# Mutating a minibinder against a Sphingomonas nucleotidyltransferase

The target was a nucleotidyltransferase from Sphingomonas.

Target sequence: MEQPRWHLRHDNLKSALNKLLTEAIDGLRAGRLSMLEREGLIQRFEYSWELGWKTMRDYLRATGAGVAVPVPTNVIRAAFAVGLIADGDAWIEAKNARNAMAHEYDRLRADEVAAAIRDRFHPLLLALDAALDRERSIGN

Starting binder: MDEEEDEDERYFAAVVLKDILEDLAEEMEELARSRDKWTPEQRQEMIDELRRDFAFFFRILLQ

The two are predicted to dock like this:
């Protein structure tokens, strides 16, 4: 039986959250991450963010709410409009933070970025994972 | 980091690289078909996302 693409990408998102990002966040809360380990936390967030927004895109396509121009901004807005995510503005902030992380010099503020991931963006990814679980449980 | 976590990291790097490659082909195809359908701003946003995907792909590949 063929699974929808968004189920497969959601499985990867869940695994990246459970095995990589949440463990790094726990280390950060314990005060035990070196500067190098904080760079690793940021990269783990980038994995999860990439999987997250693309899972949203694939979900929207599969459920008949696909956007004509599937860039992150439009996907996030559509996901909010259908109720998949509760806080579209926070997701736009996460997108902007990820784009800033790609610019070579924002890494000089690794502590500030790691704290933003811990306090603002990690909860968004956990909420998305839970929302996608609920969608699967009702047959989508 | 212990050896088991390093192996998990490499595995998920490979998973993410595969996902990026598959999406890049699709995104490039969509961009190619977009010239009569999308605004210049929409096209630029997709181009910017492609650039970030390529940059991320090579950063993961070369680490």
């Amino acid at each position: 039986m063929e699974q929808p693409r968004w189920h497969l990408r959601h499985d990867n998102l869940k695994s990246a959250l459970n095995k990589l990002l949440t463990e790094a966040i726990d280390g950060l809360r314990a005060g035990r991450l070196s500067m190098l380990e904080r760079e690793g936390l940021i990269q783990r967030f980038e994995y999860s963010w990439e999987l997250g927004w693309k899972t949203m895109r694939d979900y929207l396509r599969a459920t008949g709410a696909g956007v004509a121009v599937p860039v992150p901004t439009n996907v996030i807005r559509a996901a909010f409009a259908v109720g998949l995510i509760a806080d579209g503005d926070a997701w736009i902030e996460a997108k902007n933070a990820r784009n800033a992380m790609a610019h070579e010099y924002d890494r000089l503020r690794a502590d500030e970025v790691a704290a933003a991931i811990r306090d603002r963006f990690h909860p968004l990814l956990l909420a998305l994972d839970a929302a996608l679980d609920r969608e699967r449980s009702i047959g989508n | 980091m212990d050896e088991e976590e390093d192996e998990d990291e490499r595995y998920f790097a490979a998973v993410v690289l595969k996902d990026i490659l598959e999406d890049l082909a699709e995104e490039m195809e969509e961009l190619a078909r977009s010239r009569d359908k999308w605004t210049p701003e929409q096209r630029q946003e997709m181009i910017d996302e492609l650039r970030r995907d390529f940059a991320f792909f090579f950063r993961i590949l070369l680490q």

Every structure and outcome here is a model's prediction, and none was measured experimentally.

## Round 1: E45Q

Binder E45 lay against target V71 and hydrogen-bonded to T73. The E45Q change increased predicted affinity, making this the current lead. Q45 only grazed target V69, V71 and N74, so the gain may have come from removing a charge beside a valine-rich loop.

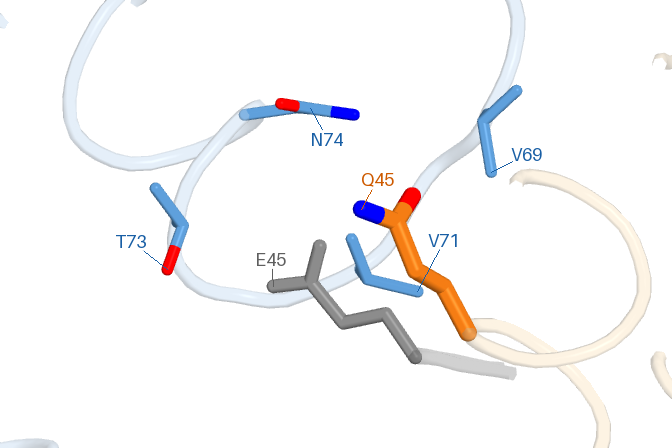
E45Q near target V69, V71, T73 and N74, with the old side chain gray, the new one orange and target residues blue. The close-ups each come from a single predicted structure, whose polar contacts are dashed; the description keeps to bonds found in a majority of the models.

## Round 2: W38V/E49F/F56Y

Binder W38 covered target A68, V69 and P70 and hydrogen-bonded to the A68 backbone. E49 touched target W53 and P72, and F56 rested on E46, Y47 and E50.

In the model, this trio seemed to hurt binding badly. The binder moved, with V38 hardly reaching the loop, F49 adding target V71, and Y56 leaving Y47 while hydrogen-bonding to E46. Losing either original aromatic's fit could have been responsible.

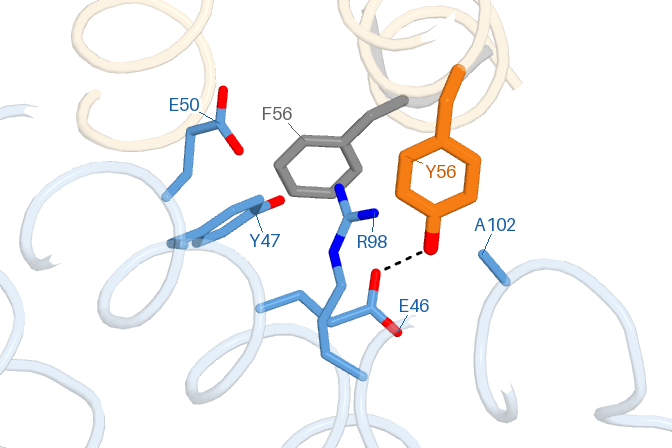
F56Y with target E46, Y47, E50, R98 and A102.

## Round 3: R51E

Binder R51 had no lasting contact with the target. Taken on its own, R51E appeared neutral for predicted binding and was not kept. E51 made no contact either, which probably explains why reversing the charge mattered so little.

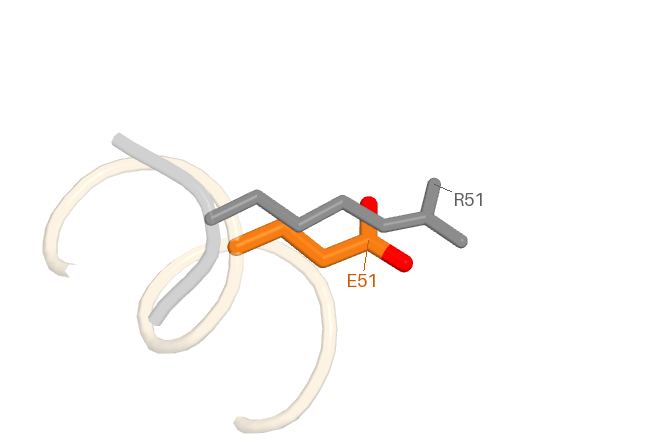
R51E, with no target residue close enough to draw.

## Round 4: F12S/D23A/Q42M

Binder F12 sat against target S15, A16, L20 and L51. D23 formed salt bridges with target R5, R9, K54 and R57, and Q42 touched V69.

Together, the mutations sharply decreased predicted affinity. The binder repositioned, S12 kept only glancing contact, and M42 added target V71. A23 still touched K54 but could not pair with that basic cluster, a plausible though unisolated cause.

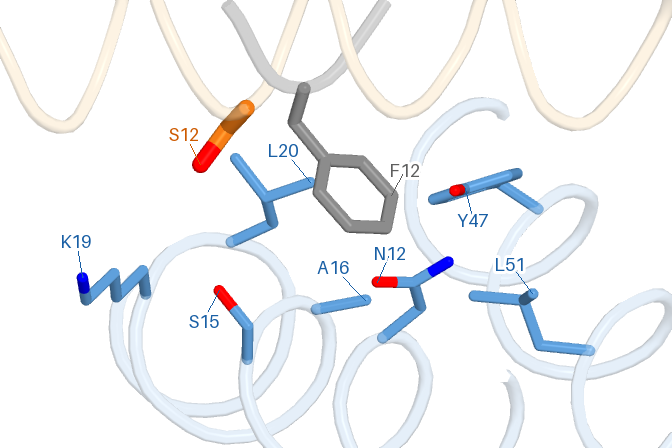
F12S with target N12, S15, A16, K19, L20, Y47 and L51.

## Round 5: V15I/M28E/F56Y

Binder V15 touched target N12, M28 stayed clear of the target, and F56 lay on E46, Y47 and E50. This set seemed very damaging to modelled binding. The binder could not be placed reliably, so no contacts explained the drop. F56Y had now appeared in two large losses, though never alone.

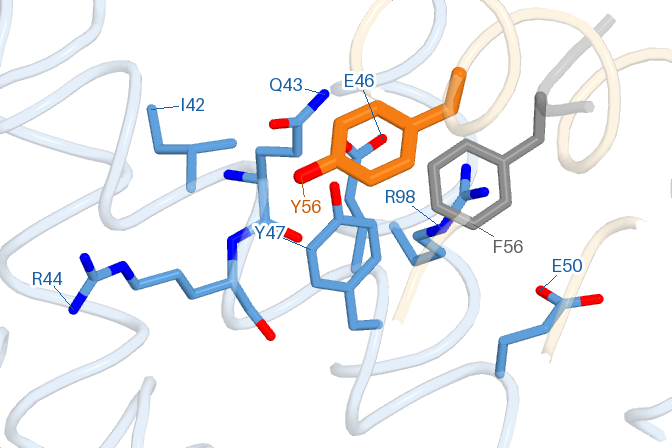
F56Y, laid onto the earlier pose, with target I42, Q43, R44, E46, Y47, E50 and R98.

## Round 6: F12A

Binder F12 contacted target S15, A16, L20 and L51. By itself, F12A appeared to leave predicted binding about the same, and the lead stood. A12 retained only target L20, so the ring looked dispensable here. That shifted suspicion in round 4 toward D23A or Q42M, although serine is more polar than alanine.

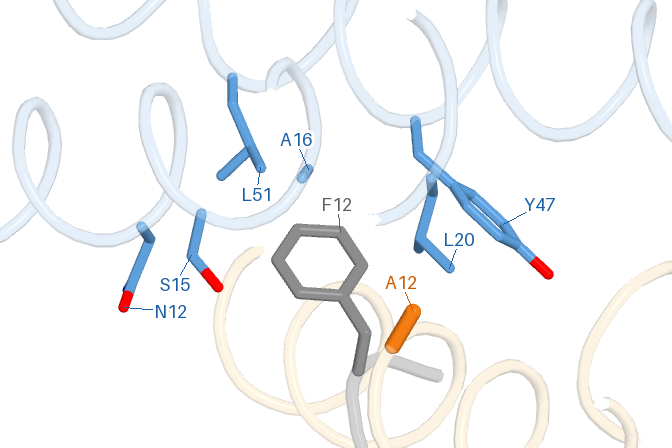
F12A with target N12, S15, A16, L20, Y47 and L51.

## Round 7: D19G/F56P/R59Y

Binder D19 paired with target R9 and touched L51. F56 occupied the patch around target Y47, and R59 formed a salt bridge with E46.

These changes greatly reduced computed affinity, and no dependable binding arrangement emerged. Glycine and proline both destabilize helices, and one landed in each binder helix, so the fold itself may have suffered.

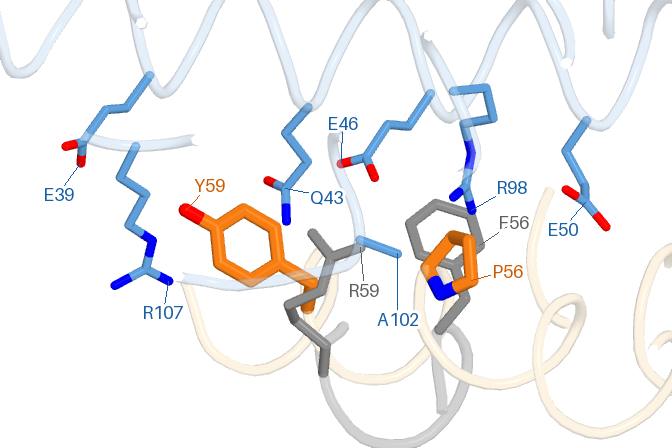
F56P and R59Y, laid onto the earlier pose, with target E39, Q43, E46, E50, R98, A102 and R107.

## Round 8: E9L/R52Q/I60S

Binder E9 paired with target R44, R52 touched N99, and I60 leaned on Y47. The combination seemed to hurt predicted binding. L9 merely brushed target K19, Q52 hydrogen-bonded to H103, and S60 still reached Y47. The missing R44 salt bridge and the smaller side chain against Y47 were both plausible costs.

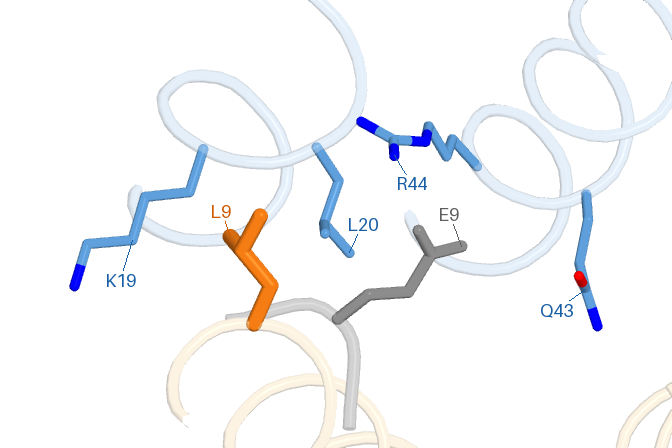
E9L with target K19, L20, Q43 and R44.

## Round 9: A13F/W38M/F56D

Binder A13 skimmed target Y47, W38 held the A68–P70 loop, and F56 met E46, Y47 and E50.

As a group, these appeared to strongly disfavor binding in the model. The binder sat differently, M38 kept only target V69, and neither F13 nor D56 held a contact. An aspartate would likely be repelled by target E46 and E50, though losing the tryptophan may also have counted.

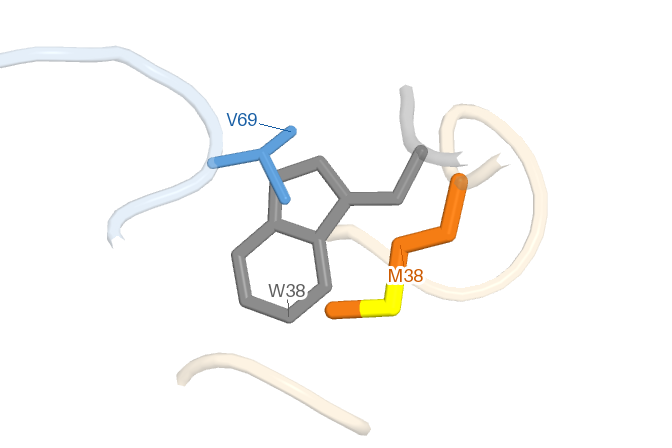
W38M, with the old binder laid onto the new pose, beside target V69.

## Round 10: I20S

Binder I20 made only faint contact with target K54. The I20S change decreased predicted affinity. S20 was similarly peripheral, near target E50 and K54, so its own contacts explained little. Binder D23, E30 and W38 each lost a contact, hinting that isoleucine had supported the binder's shape.

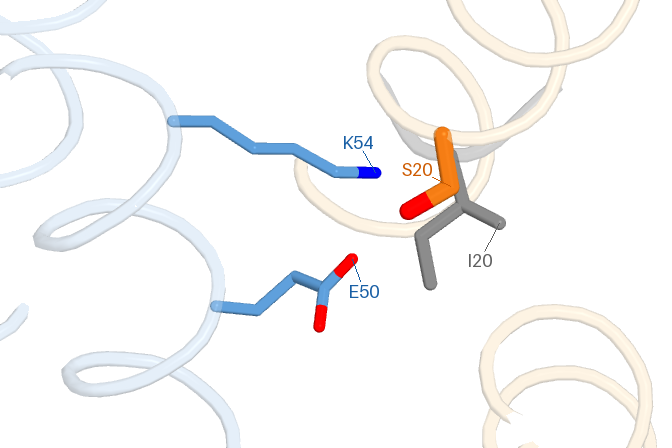
I20S with target E50 and K54.

## Round 11: E9F

Binder E9 formed a salt bridge with target R44. Swapping in phenylalanine seemed to weaken modelled binding. F9 settled against target R44 and Y47, but that packing apparently could not replace the charge pair, consistent with the loss involving E9L in round 8.

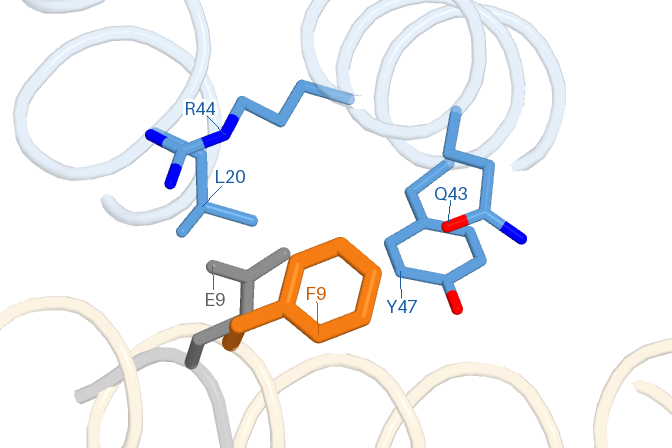
E9F with target L20, Q43, R44 and Y47.

## Round 12: E5L/F12Y/E26K

Binder E5 sat near the like-charged target E23, F12 touched S15, A16, L20 and L51, and E26 paired with R5.

Taken together, these appeared to disfavor predicted binding. Y12 lay against target S15, K19 and L20, while L5 and K26 found no stable partner. Lysine may have been unwelcome near the target's arginines, but the mutations were not separated.

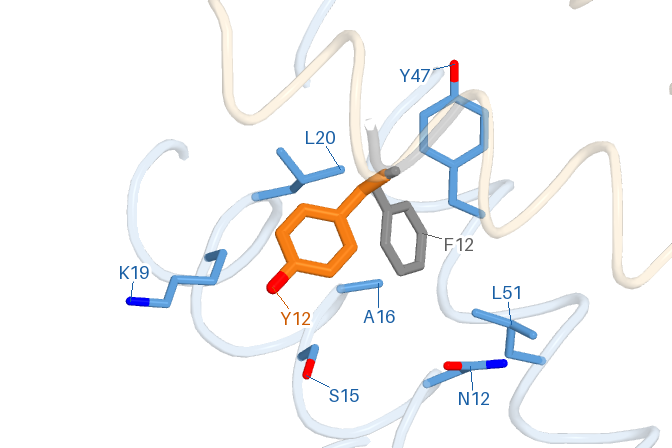
F12Y with target N12, S15, A16, K19, L20, Y47 and L51.

## Round 13: Q45M

Binder Q45 lightly touched target V69, V71 and N74. Q45M left predicted affinity essentially unaltered and was not carried forward. M45 nestled against target V71, which fitted the idea that being uncharged mattered more here than extra hydrophobic contact.

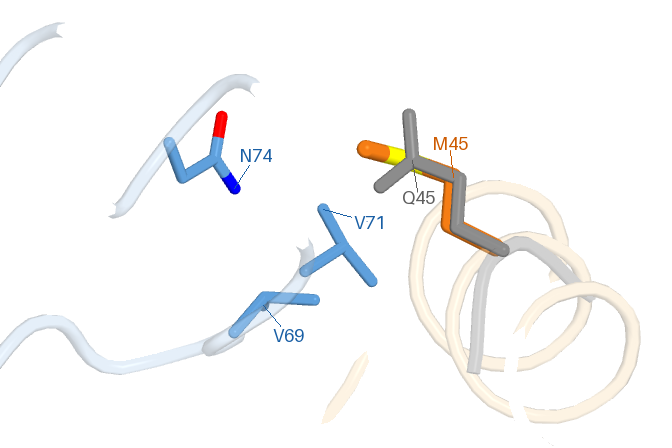
Q45M with target V69, V71 and N74.

## Round 14: R59K

Binder R59 paired with target E46 while sitting near the positive R98. R59K seemed binding-neutral in the model, so arginine stayed. K59 preserved the salt bridge to target E46, suggesting that either positive side chain could serve.

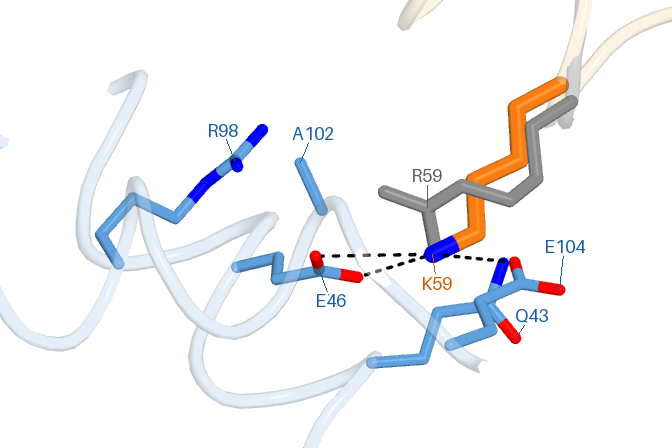
R59K with target Q43, E46, R98, A102 and E104.

## Round 15: D19M/E30M/I60R

Binder D19 paired with target R9 and touched L51, E30 paired with R61, and I60 rested on Y47.

Jointly, these appeared to favor predicted binding, and the variant became the current lead. M19 stretched across target R9, E50, L51 and K54, M30 met P70, and R60 touched Q43 and Y47. Binder E22 and E26 took over the salt bridges to target R9 and R61. The design may thus have gained packing while preserving charge pairing, though no single mutation could be credited.

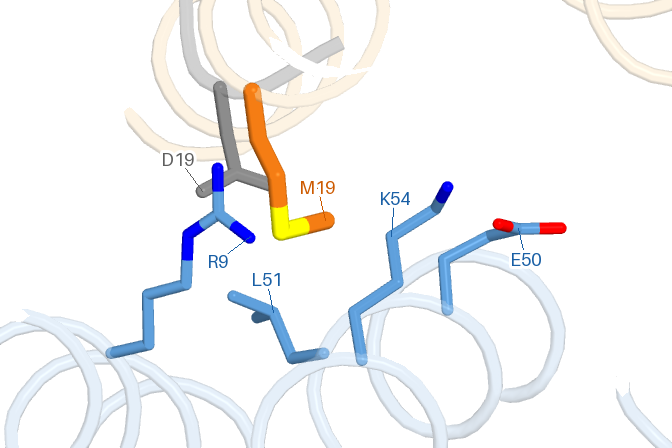
D19M with target R9, E50, L51 and K54.

## Round 16: F12A/E49Q/R52F

In the new lead, binder F12 touched target S15, A16, K19 and L20. E49 lay on target W53, V71 and P72, and R52 touched N99.

The changes lowered predicted affinity. Q49 hydrogen-bonded to target E50 and F52 spread over R98, N99 and A102, but the binder shifted, A12 lost contact, and E9 separated from target R44. Since F12A had been tolerated on the previous lead, the other mutations or the new context may have mattered.

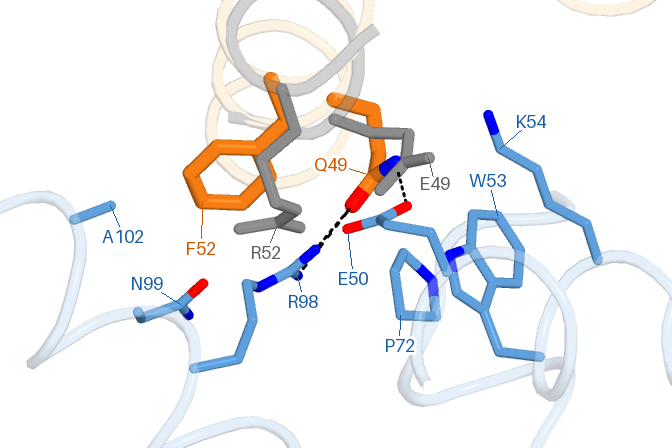
E49Q and R52F, with the old binder laid onto the new pose, near target E50, W53, K54, P72, R98, N99 and A102.

## Round 17: E26S/E27N/R60L

Binder E26 paired with target R5 and R61, E27 grazed K54 and R57, and R60 touched Q43 and Y47.

This set seemed to help predicted binding and became the current lead. S26 and N27 had no persistent contacts, L60 rested on target Y47, and binder Q45 gained a hydrogen bond to target N74. Leucine may suit the tyrosine ring better than arginine, but the contacts did not clearly explain the gain.

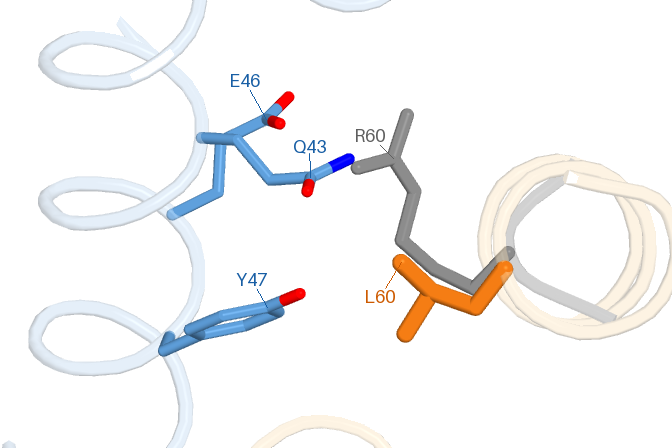
R60L with target Q43, E46 and Y47.

## What the predictions favor

The round 17 design was best overall, with far stronger predicted binding than the start and a confidently modelled interface. It carried D19M/E26S/E27N/E30M/E45Q/I60L.

Final binder: MDEEEDEDERYFAAVVLKMILEDLASNMEMLARSRDKWTPEQRQQMIDELRRDFAFFFRLLLQ

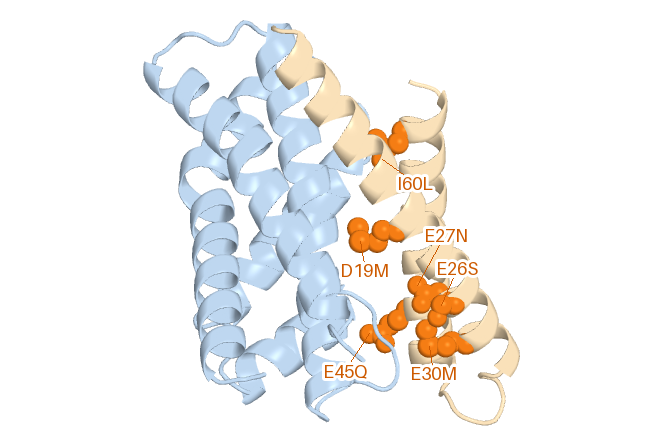
The final complex, with the target pale blue, the binder pale orange and side chains that differ from the start as orange spheres.

The predictions favor a few well-placed charges: binder E9 against target R44, probably D23 against K54 and R57, and arginine or lysine at binder 59 facing target E46. The acids at binder 19, 26, 27 and 30 were replaceable.

Around those pairs, the favored binder offers nonpolar surface: M19 across target L51 and its neighbors, M30, W38 and M46 along the V69–V71 loop, F56 over E46 and E50, and L60 on Y47. Binder 45 prefers an uncharged side chain. Evidence for positions 19, 23, 30, 38, 56 and 60 came only from combined mutations, and M46 was never varied.

The predictions argue against trading the acid at binder 9 for a hydrophobe, putting serine at 20, or placing glycine or proline within the helices. Replacing binder W38 or F56 also looks risky, since every variant that did so showed a large predicted loss.